The target is a Fido domain-containing protein from Streptomyces.

Target sequence: MFGAELYPTLHDKAAALLHSVARNHALIDGNKRTAWLAMRVFLRFNGAGADTAPPPVSVAGPFVEEVAQDLLDVPAIAKRLSDWFPLP

Starting nanobody, numbered sequentially along the chain: EVQLVESGGGLVQPGGSLRLSCAASGYTGGIILTGWYRQAPGKGREFVAAIVNIGVTIYADSVKGRFTISRDNSKNTVYLQMNSLRAEDTAVYYCAAGDTGGELKDYWGQGTQVTVSS

Co-folded model of the target and the binder:
Amino acid sequence: MFGAELYPTLHDKAAALLHSVARNHALIDGNKRTAWLAMRVFLRFNGAGADTAPPPVSVAGPFVEEVAQDLLDVPAIAKRLSDWFPLP
Amino acid sequence: EVQLVESGGGLVQPGGSLRLSCAASGYTGGIILTGWYRQAPGKGREFVAAIVNIGVTIYADSVKGRFTISRDNSKNTVYLQMNSLRAEDTAVYYCAAGDTGGELKDYWGQGTQVTVSS
Repeated sequence: MFGAELYPTLHDKAAALLHSVARNHALIDGNKRTAWLAMRVFLRFNGAGADTAPPPVSVAGPFVEEVAQDLLDVPAIAKRLSDWFPLP
Repeated sequence: EVQLVESGGGLVQPGGSLRLSCAASGYTGGIILTGWYRQAPGKGREFVAAIVNIGVTIYADSVKGRFTISRDNSKNTVYLQMNSLRAEDTAVYYCAAGDTGGELKDYWGQGTQVTVSS
């Protein structure tokens, strides 16, 4: 990628990570769980979401499915992640 | 239990290069994300780079194009190749890893000092 900064915020970077892993063809059945968990670890290391409960599986599962199907762009993913896992 | 040991830090001139290593020991089969973070004196911890167990990488904008994160699975080691070093890269560099063994579990190394100075 070139030009302007592509993923400027922490949540933009987390969204890019989630999107990349969820869309990766190298893993067949583990990509969605791997993507969610890698994103969760990334945000946790950076202090996001420390004071909030994560969304339930009934919400997170369909969301990750939408990401895996390329139905959400990175800004839309980042917005939802910032709502669930805010910076303190 | 996983233990992380960083190495490769040191004193280097501006424009120089260093390669940091993060060797993991113990049960490493659940590690999903390994990353590098840095902390300069008087500042908060800053994300540098991370690699997912399937090879996907992400970088802080300040290091993109200069730093490369990679992994050698045969040695359970993650590397950070740092090129074109600048004074502002001076910091203690920490390795961190996240585990997927049923609960999120975070491991941190003790850090290795990188000093970029004439």

All structures and outcomes here are computed predictions, untested by experiment.

## Mutant 1

Relative to the starting design, L33W+I58Y was predicted to bind far worse. The binder's Leu33 (CDR1) had rested on target Val41 and Phe42, and its Ile58 (CDR2) on target Lys13 and Leu17. The mutant could not be placed reliably, perhaps because one or both aromatic rings needed more room.

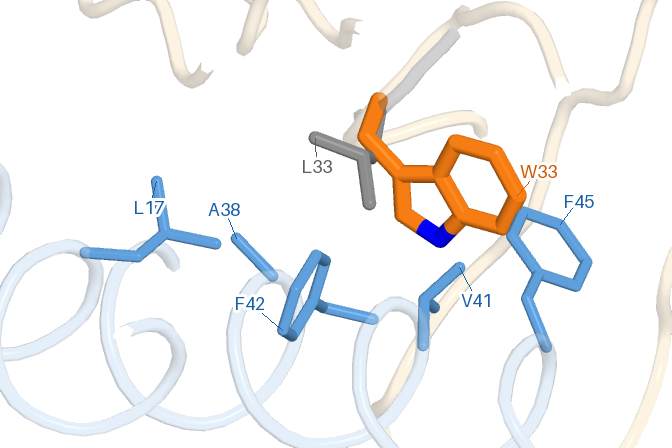
L33W, overlaid on the starting pose near target Leu17, Val41 and Phe42, with the old side chain gray, the new one orange and target residues blue. In every panel, a dashed line is a polar contact in that particular model; the discussion ignores those that don't recur across predictions.

## Mutant 2

The modelled interface after I58L+G101S was more stable, and this mutant became the current lead. Leu58 kept target Lys13 and Leu17 and also reached Tyr7 and Phe42. The binder's Leu33 picked up target Leu17, while its framework Arg45 lost a hydrogen bond to the target backbone. Position 101 (CDR3) had no lasting contact before or after, so leucine's different branching seemed the likelier cause, though it was not tested alone.

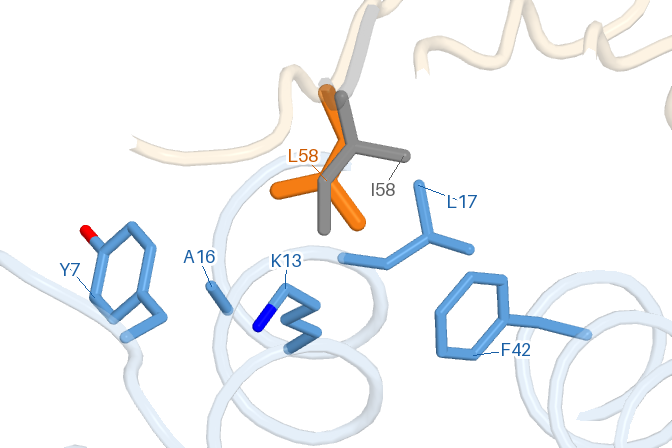
I58L beside target Tyr7, Lys13, Leu17 and Phe42.

## Mutant 3

The V52M+T100Y mutant's predicted affinity fell sharply below the current lead's. The binder's Val52 (CDR2) had sat among target Leu17, Val21 and Ala38, and its Thr100 (CDR3) against target Leu37. No dependable complex emerged. Methionine may have been too long for that hydrophobic patch, but tyrosine could also have contributed.

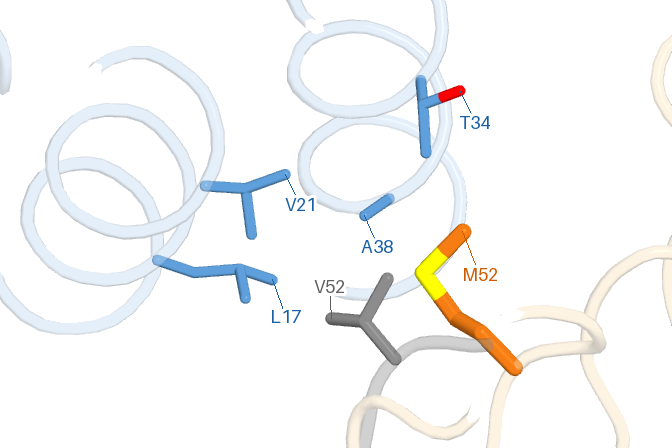
V52M near target Leu17, Val21 and Ala38.

## Mutant 4

Following L33I+I54L, the target was expected to be bound less well than by the current lead. Leu33 had touched target Leu17, Val41, Phe42 and Phe45, whereas Ile33 met only Ala38 and Val41. The binder's Leu58 also lost target Leu17.

In CDR2, Leu54 settled against target Leu27, Asn31 and Thr34, where isoleucine had made only light contact, and the binder's Arg45 regained its hydrogen bond. These gains apparently did not make up for the lost hydrophobic packing.

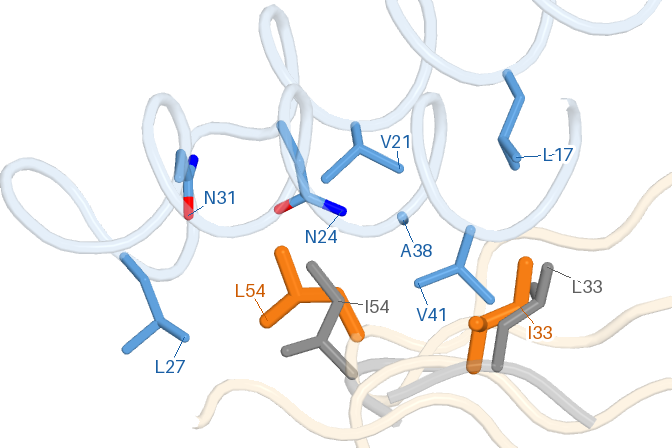
L33I+I54L among target Leu17, Leu27, Asn31, Ala38 and Val41.

## Mutant 5

L33V+G98D was likely to bind far less avidly than the current lead, and its position on the target was uncertain. Valine shortened the binder's reach toward target Phe42 and Phe45. Aspartate put a charge in CDR3 where Gly98 had grazed the nonpolar target residues Val41 and Phe45. Either could have disrupted the interface.

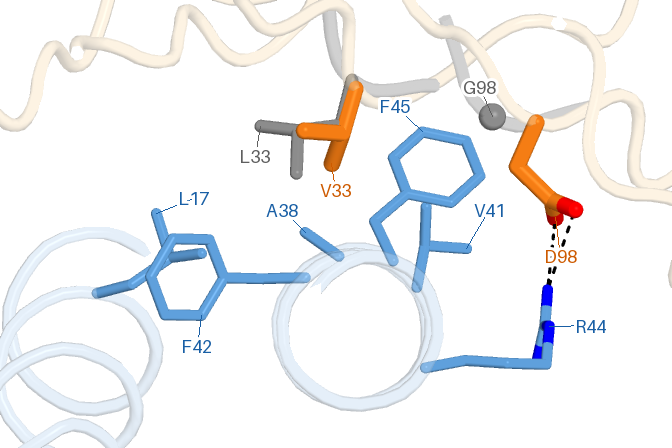
L33V+G98D near target Val41, Phe42 and Phe45.

## Mutant 6

Relative to the current lead, L33N+T100S was predicted to bind much more weakly, with no trustworthy binding arrangement. Asparagine is close to leucine in size, but its polar amide is a poor partner for the target's valine and phenylalanines. Serine also removed a methyl group from the binder residue facing target Leu37, so the two effects could not be separated.

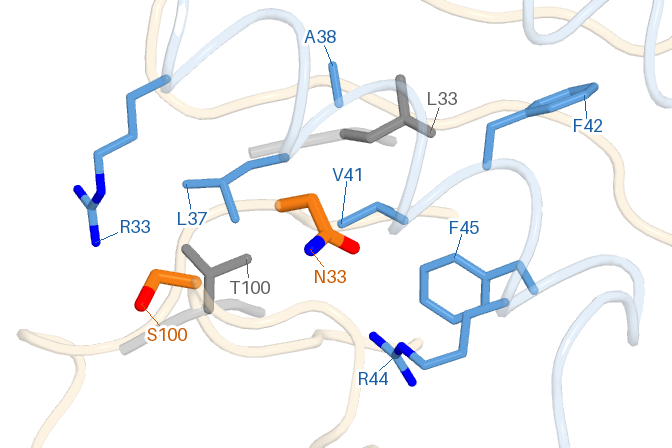
L33N+T100S near target Leu37, Val41, Phe42 and Phe45.

## Mutant 7

The computed interface after A97Y+T100W was more stable, and both CDR3 swaps joined the current lead. Tyr97, like alanine, only brushed target Phe45. Trp100 lay against target Leu37 as threonine had, while the binder's Ile32 lost target Thr34. The broad indole ring may have covered Leu37 better, but the contacts did not explain the gain or assign it to either swap.

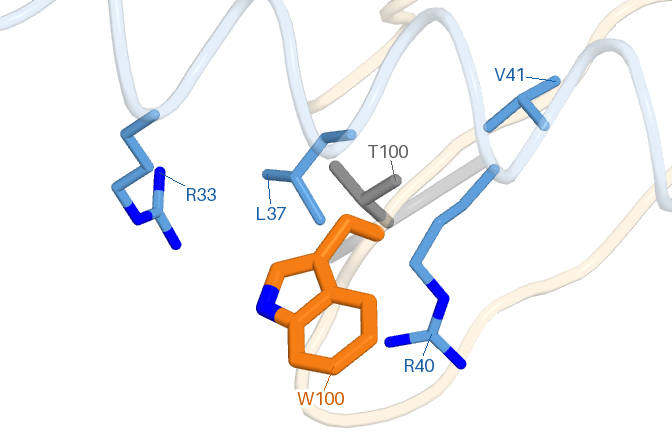
T100W beside target Arg33, Leu37, Arg40 and Val41.

## Mutant 8

The D106I mutant's predicted affinity increased, making it the current lead. Asp106 (CDR3) had formed a salt bridge with target Arg44 and leaned on both Arg44 and Phe45. Ile106 kept that packing without the bridge, and the binder's Ile54 lost target Asn24.

This swap came alone, so the gain was its own. An exposed salt bridge often adds little because water competes for both charges. Isoleucine plausibly did more by covering the phenylalanine ring and the arginine's hydrocarbon stem.

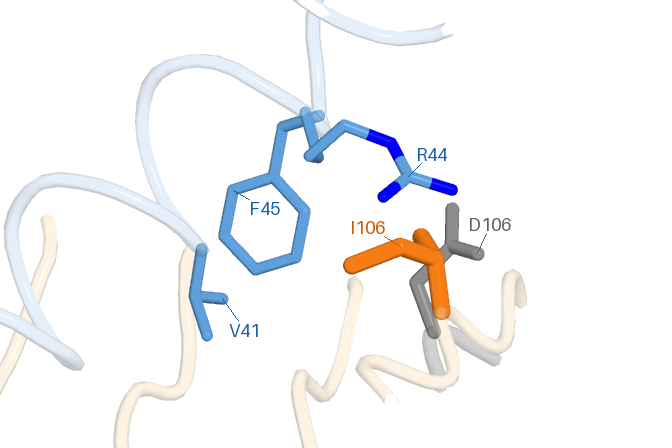
D106I beside target Val41, Arg44 and Phe45.

## Mutant 9

Following G98I+I106E, the target was expected to be bound far worse than by the current lead, and the complex was poorly defined. Glutamate could in principle have paired with target Arg44, but it replaced the isoleucine that had just helped. Ile98 added bulk where glycine had lain close to target Val41 and Phe45, and may have crowded them or strained the loop.

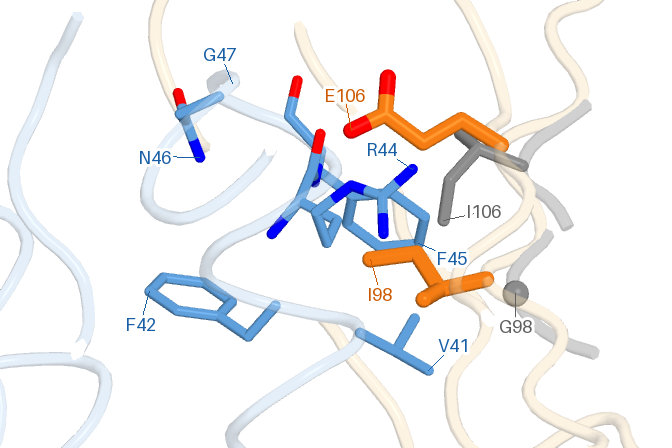
G98I+I106E, overlaid on the current lead's pose near target Val41, Arg44 and Phe45.

## Mutant 10

I54V+S101G was likely to bind about as well as the current lead, which was kept. Ile54 had only skimmed target Val21 and Thr34, and Val54 rested on Thr34. The binder's residue 101 again found no regular partner. Both positions therefore appeared to tolerate small changes.

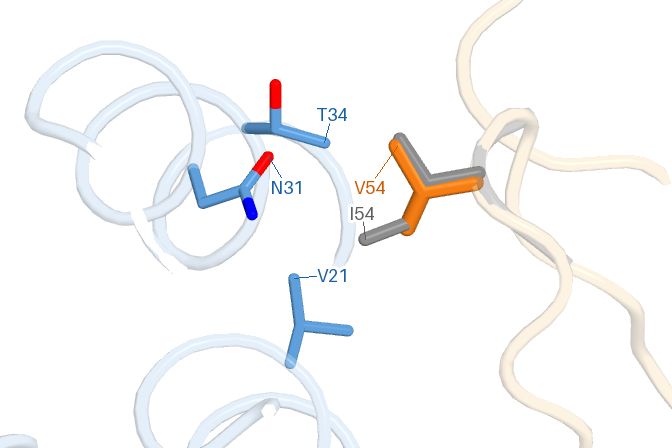
I54V near target Val21, Asn31 and Thr34.

## Mutant 11

Relative to the current lead, L104W was predicted to bind about the same, and it was not carried forward. Leu104 (CDR3) had lain against target Arg40, and tryptophan extended this to Val41 and Arg44. The wider contact brought no evident benefit, perhaps because this edge of the interface remained exposed to water.

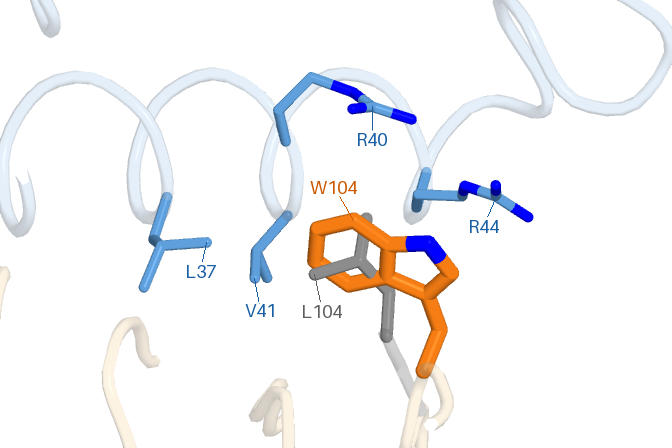
L104W beside target Arg40, Val41 and Arg44.

## Mutant 12

The modelled interface after G35M was far less stable than the current lead's. Gly35 (CDR1) had scarcely reached target Phe45. Methionine pressed against that ring, but the binder's Leu33 lost it. The binder's Leu104 also shifted from target Arg40 to Val41, and its Ile54 regained target Asn24. Glycine had probably left room that Phe45 needed, so filling it disturbed the surrounding fit.

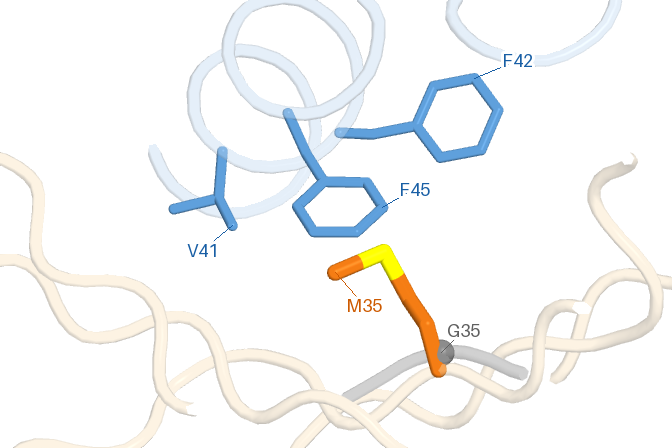
G35M beside target Val41, Phe42 and Phe45.

## Mutant 13

The V52Y+W100F mutant's computed affinity dropped far below the current lead's, and no convincing placement was found. Tyrosine brought a large ring to the spot that Val52 had filled among target Leu17, Val21 and Ala38. Phenylalanine preserved an aromatic group for target Leu37 and looked the milder swap. As with methionine, crowding at binder position 52 was a plausible but unisolated cause.

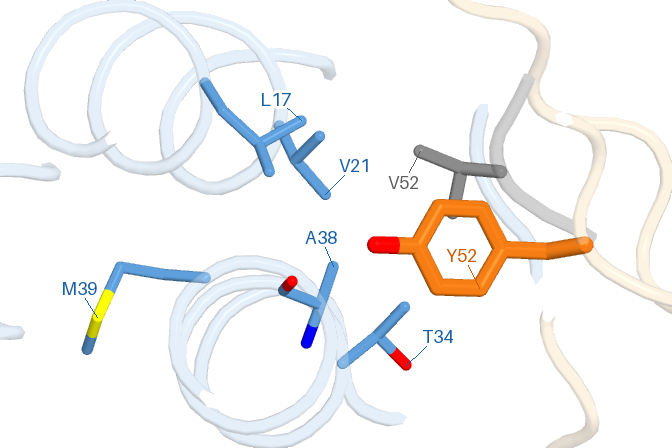
V52Y near target Leu17, Val21, Thr34 and Ala38.

## Mutant 14

Following W100V+I106D, the target was expected to be bound less well than by the current lead. Val100 still touched target Leu37, Asp106 restored the salt bridge to target Arg44 while contacting Phase45's ring, and the binder's Ile32 recovered target Thr34. The decline agreed with the earlier preference for Ile106 and left the role of the smaller residue at 100 unclear.

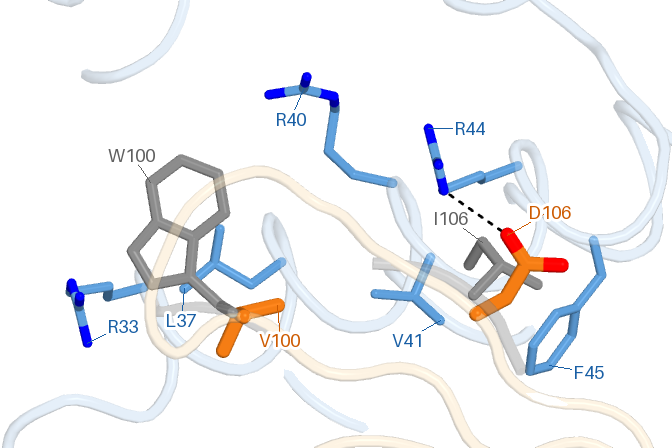
W100V+I106D near target Leu37, Arg44 and Phe45.

## Mutant 15

V52N+N53S was likely to bind far less avidly than the current lead, and it could not be positioned with confidence. Asn53 (CDR2) had made only glancing contact with target Thr34, so the loss of Val52 seemed the greater disturbance. Asparagine offered a polar group to the nonpolar target residues Leu17, Val21 and Ala38, suggesting that chemistry mattered there as well as size.

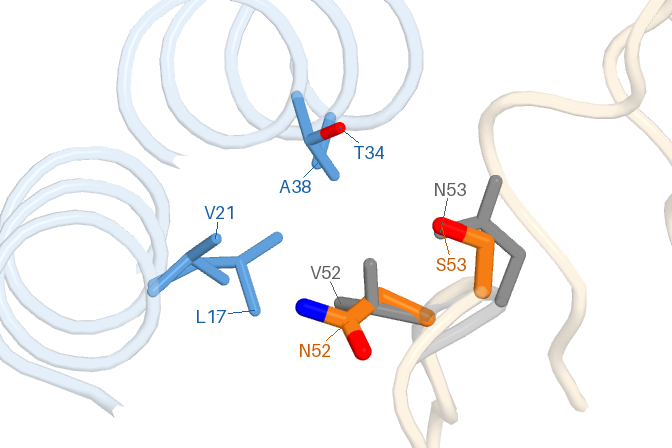
V52N+N53S, overlaid on the current lead's pose near target Leu17, Val21, Thr34 and Ala38.

## Mutant 16

Relative to the current lead, L58V+L104P was predicted to bind far worse. Leu58 had spanned target Lys13, Leu17 and Phe42, but valine only grazed Lys13. Pro104 gave up target Arg40 for a faint touch on Arg44, and may also have bent CDR3. The binder's Leu33 lost target Leu17 and its Asp61 left target Glu5, although its Ile54 regained target Asn24. Packing had thinned at both swapped sites, and either could have been responsible.

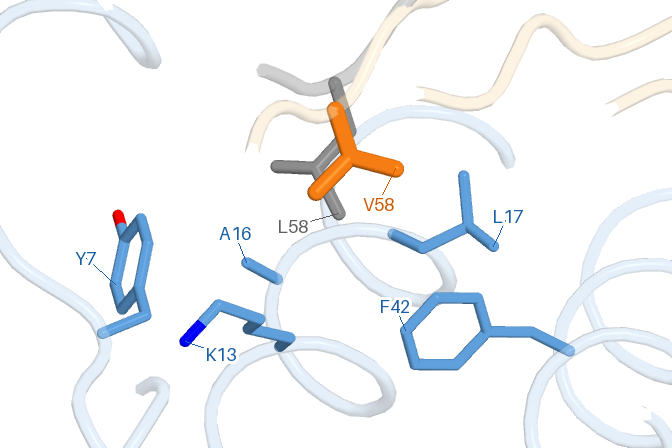
L58V near target Tyr7, Lys13, Leu17 and Phe42.

## What this target wants

The best design was mutant 8, carrying I58L+A97Y+T100W+G101S+D106I. It was predicted to bind far better than the starting nanobody, with moderate confidence in the modelled interface.

Final sequence: EVQLVESGGGLVQPGGSLRLSCAASGYTGGIILTGWYRQAPGKGREFVAAIVNIGVTLYADSVKGRFTISRDNSKNTVYLQMNSLRAEDTAVYYCAYGDWSGELKIYWGQGTQVTVSS

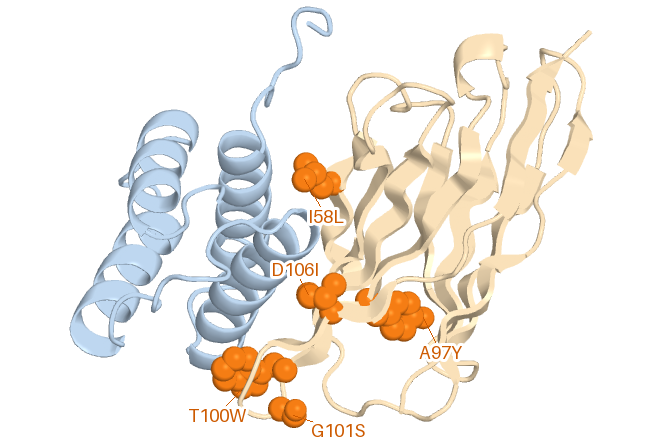
The whole final complex, with the target pale blue, the binder pale orange and the side chains that differ from the start shown as orange spheres.

The predictions favored close hydrophobic packing on the target's helices. The binder's Leu33, Val52 and Leu58 covered the patch formed by target Leu17, Val21, Ala38, Val41 and Phe42, supported by binder Ile32, Phe47 and Val56. Those three central positions appeared to need aliphatic side chains of just this size and shape, although they were only ever changed alongside another swap.

Target Phe45 was the other focus, surrounded by binder Leu33, Tyr37, Ala96, Ile106 and Trp108, with Tyr37 also hydrogen-bonding to target Asn46. Here the predictions favored glycine at binder position 35 and isoleucine over a salt-bridging aspartate at 106. Trp100, against target Leu37, was favored in combination with Tyr97. Binder positions 54 and 101 tolerated small changes, and 104 accepted leucine or tryptophan.

The predictions argued against filling the space at 35 and, less directly, against replacing Gly98, putting bulky or polar residues at 33 or 52, shortening Leu58 or placing proline at 104.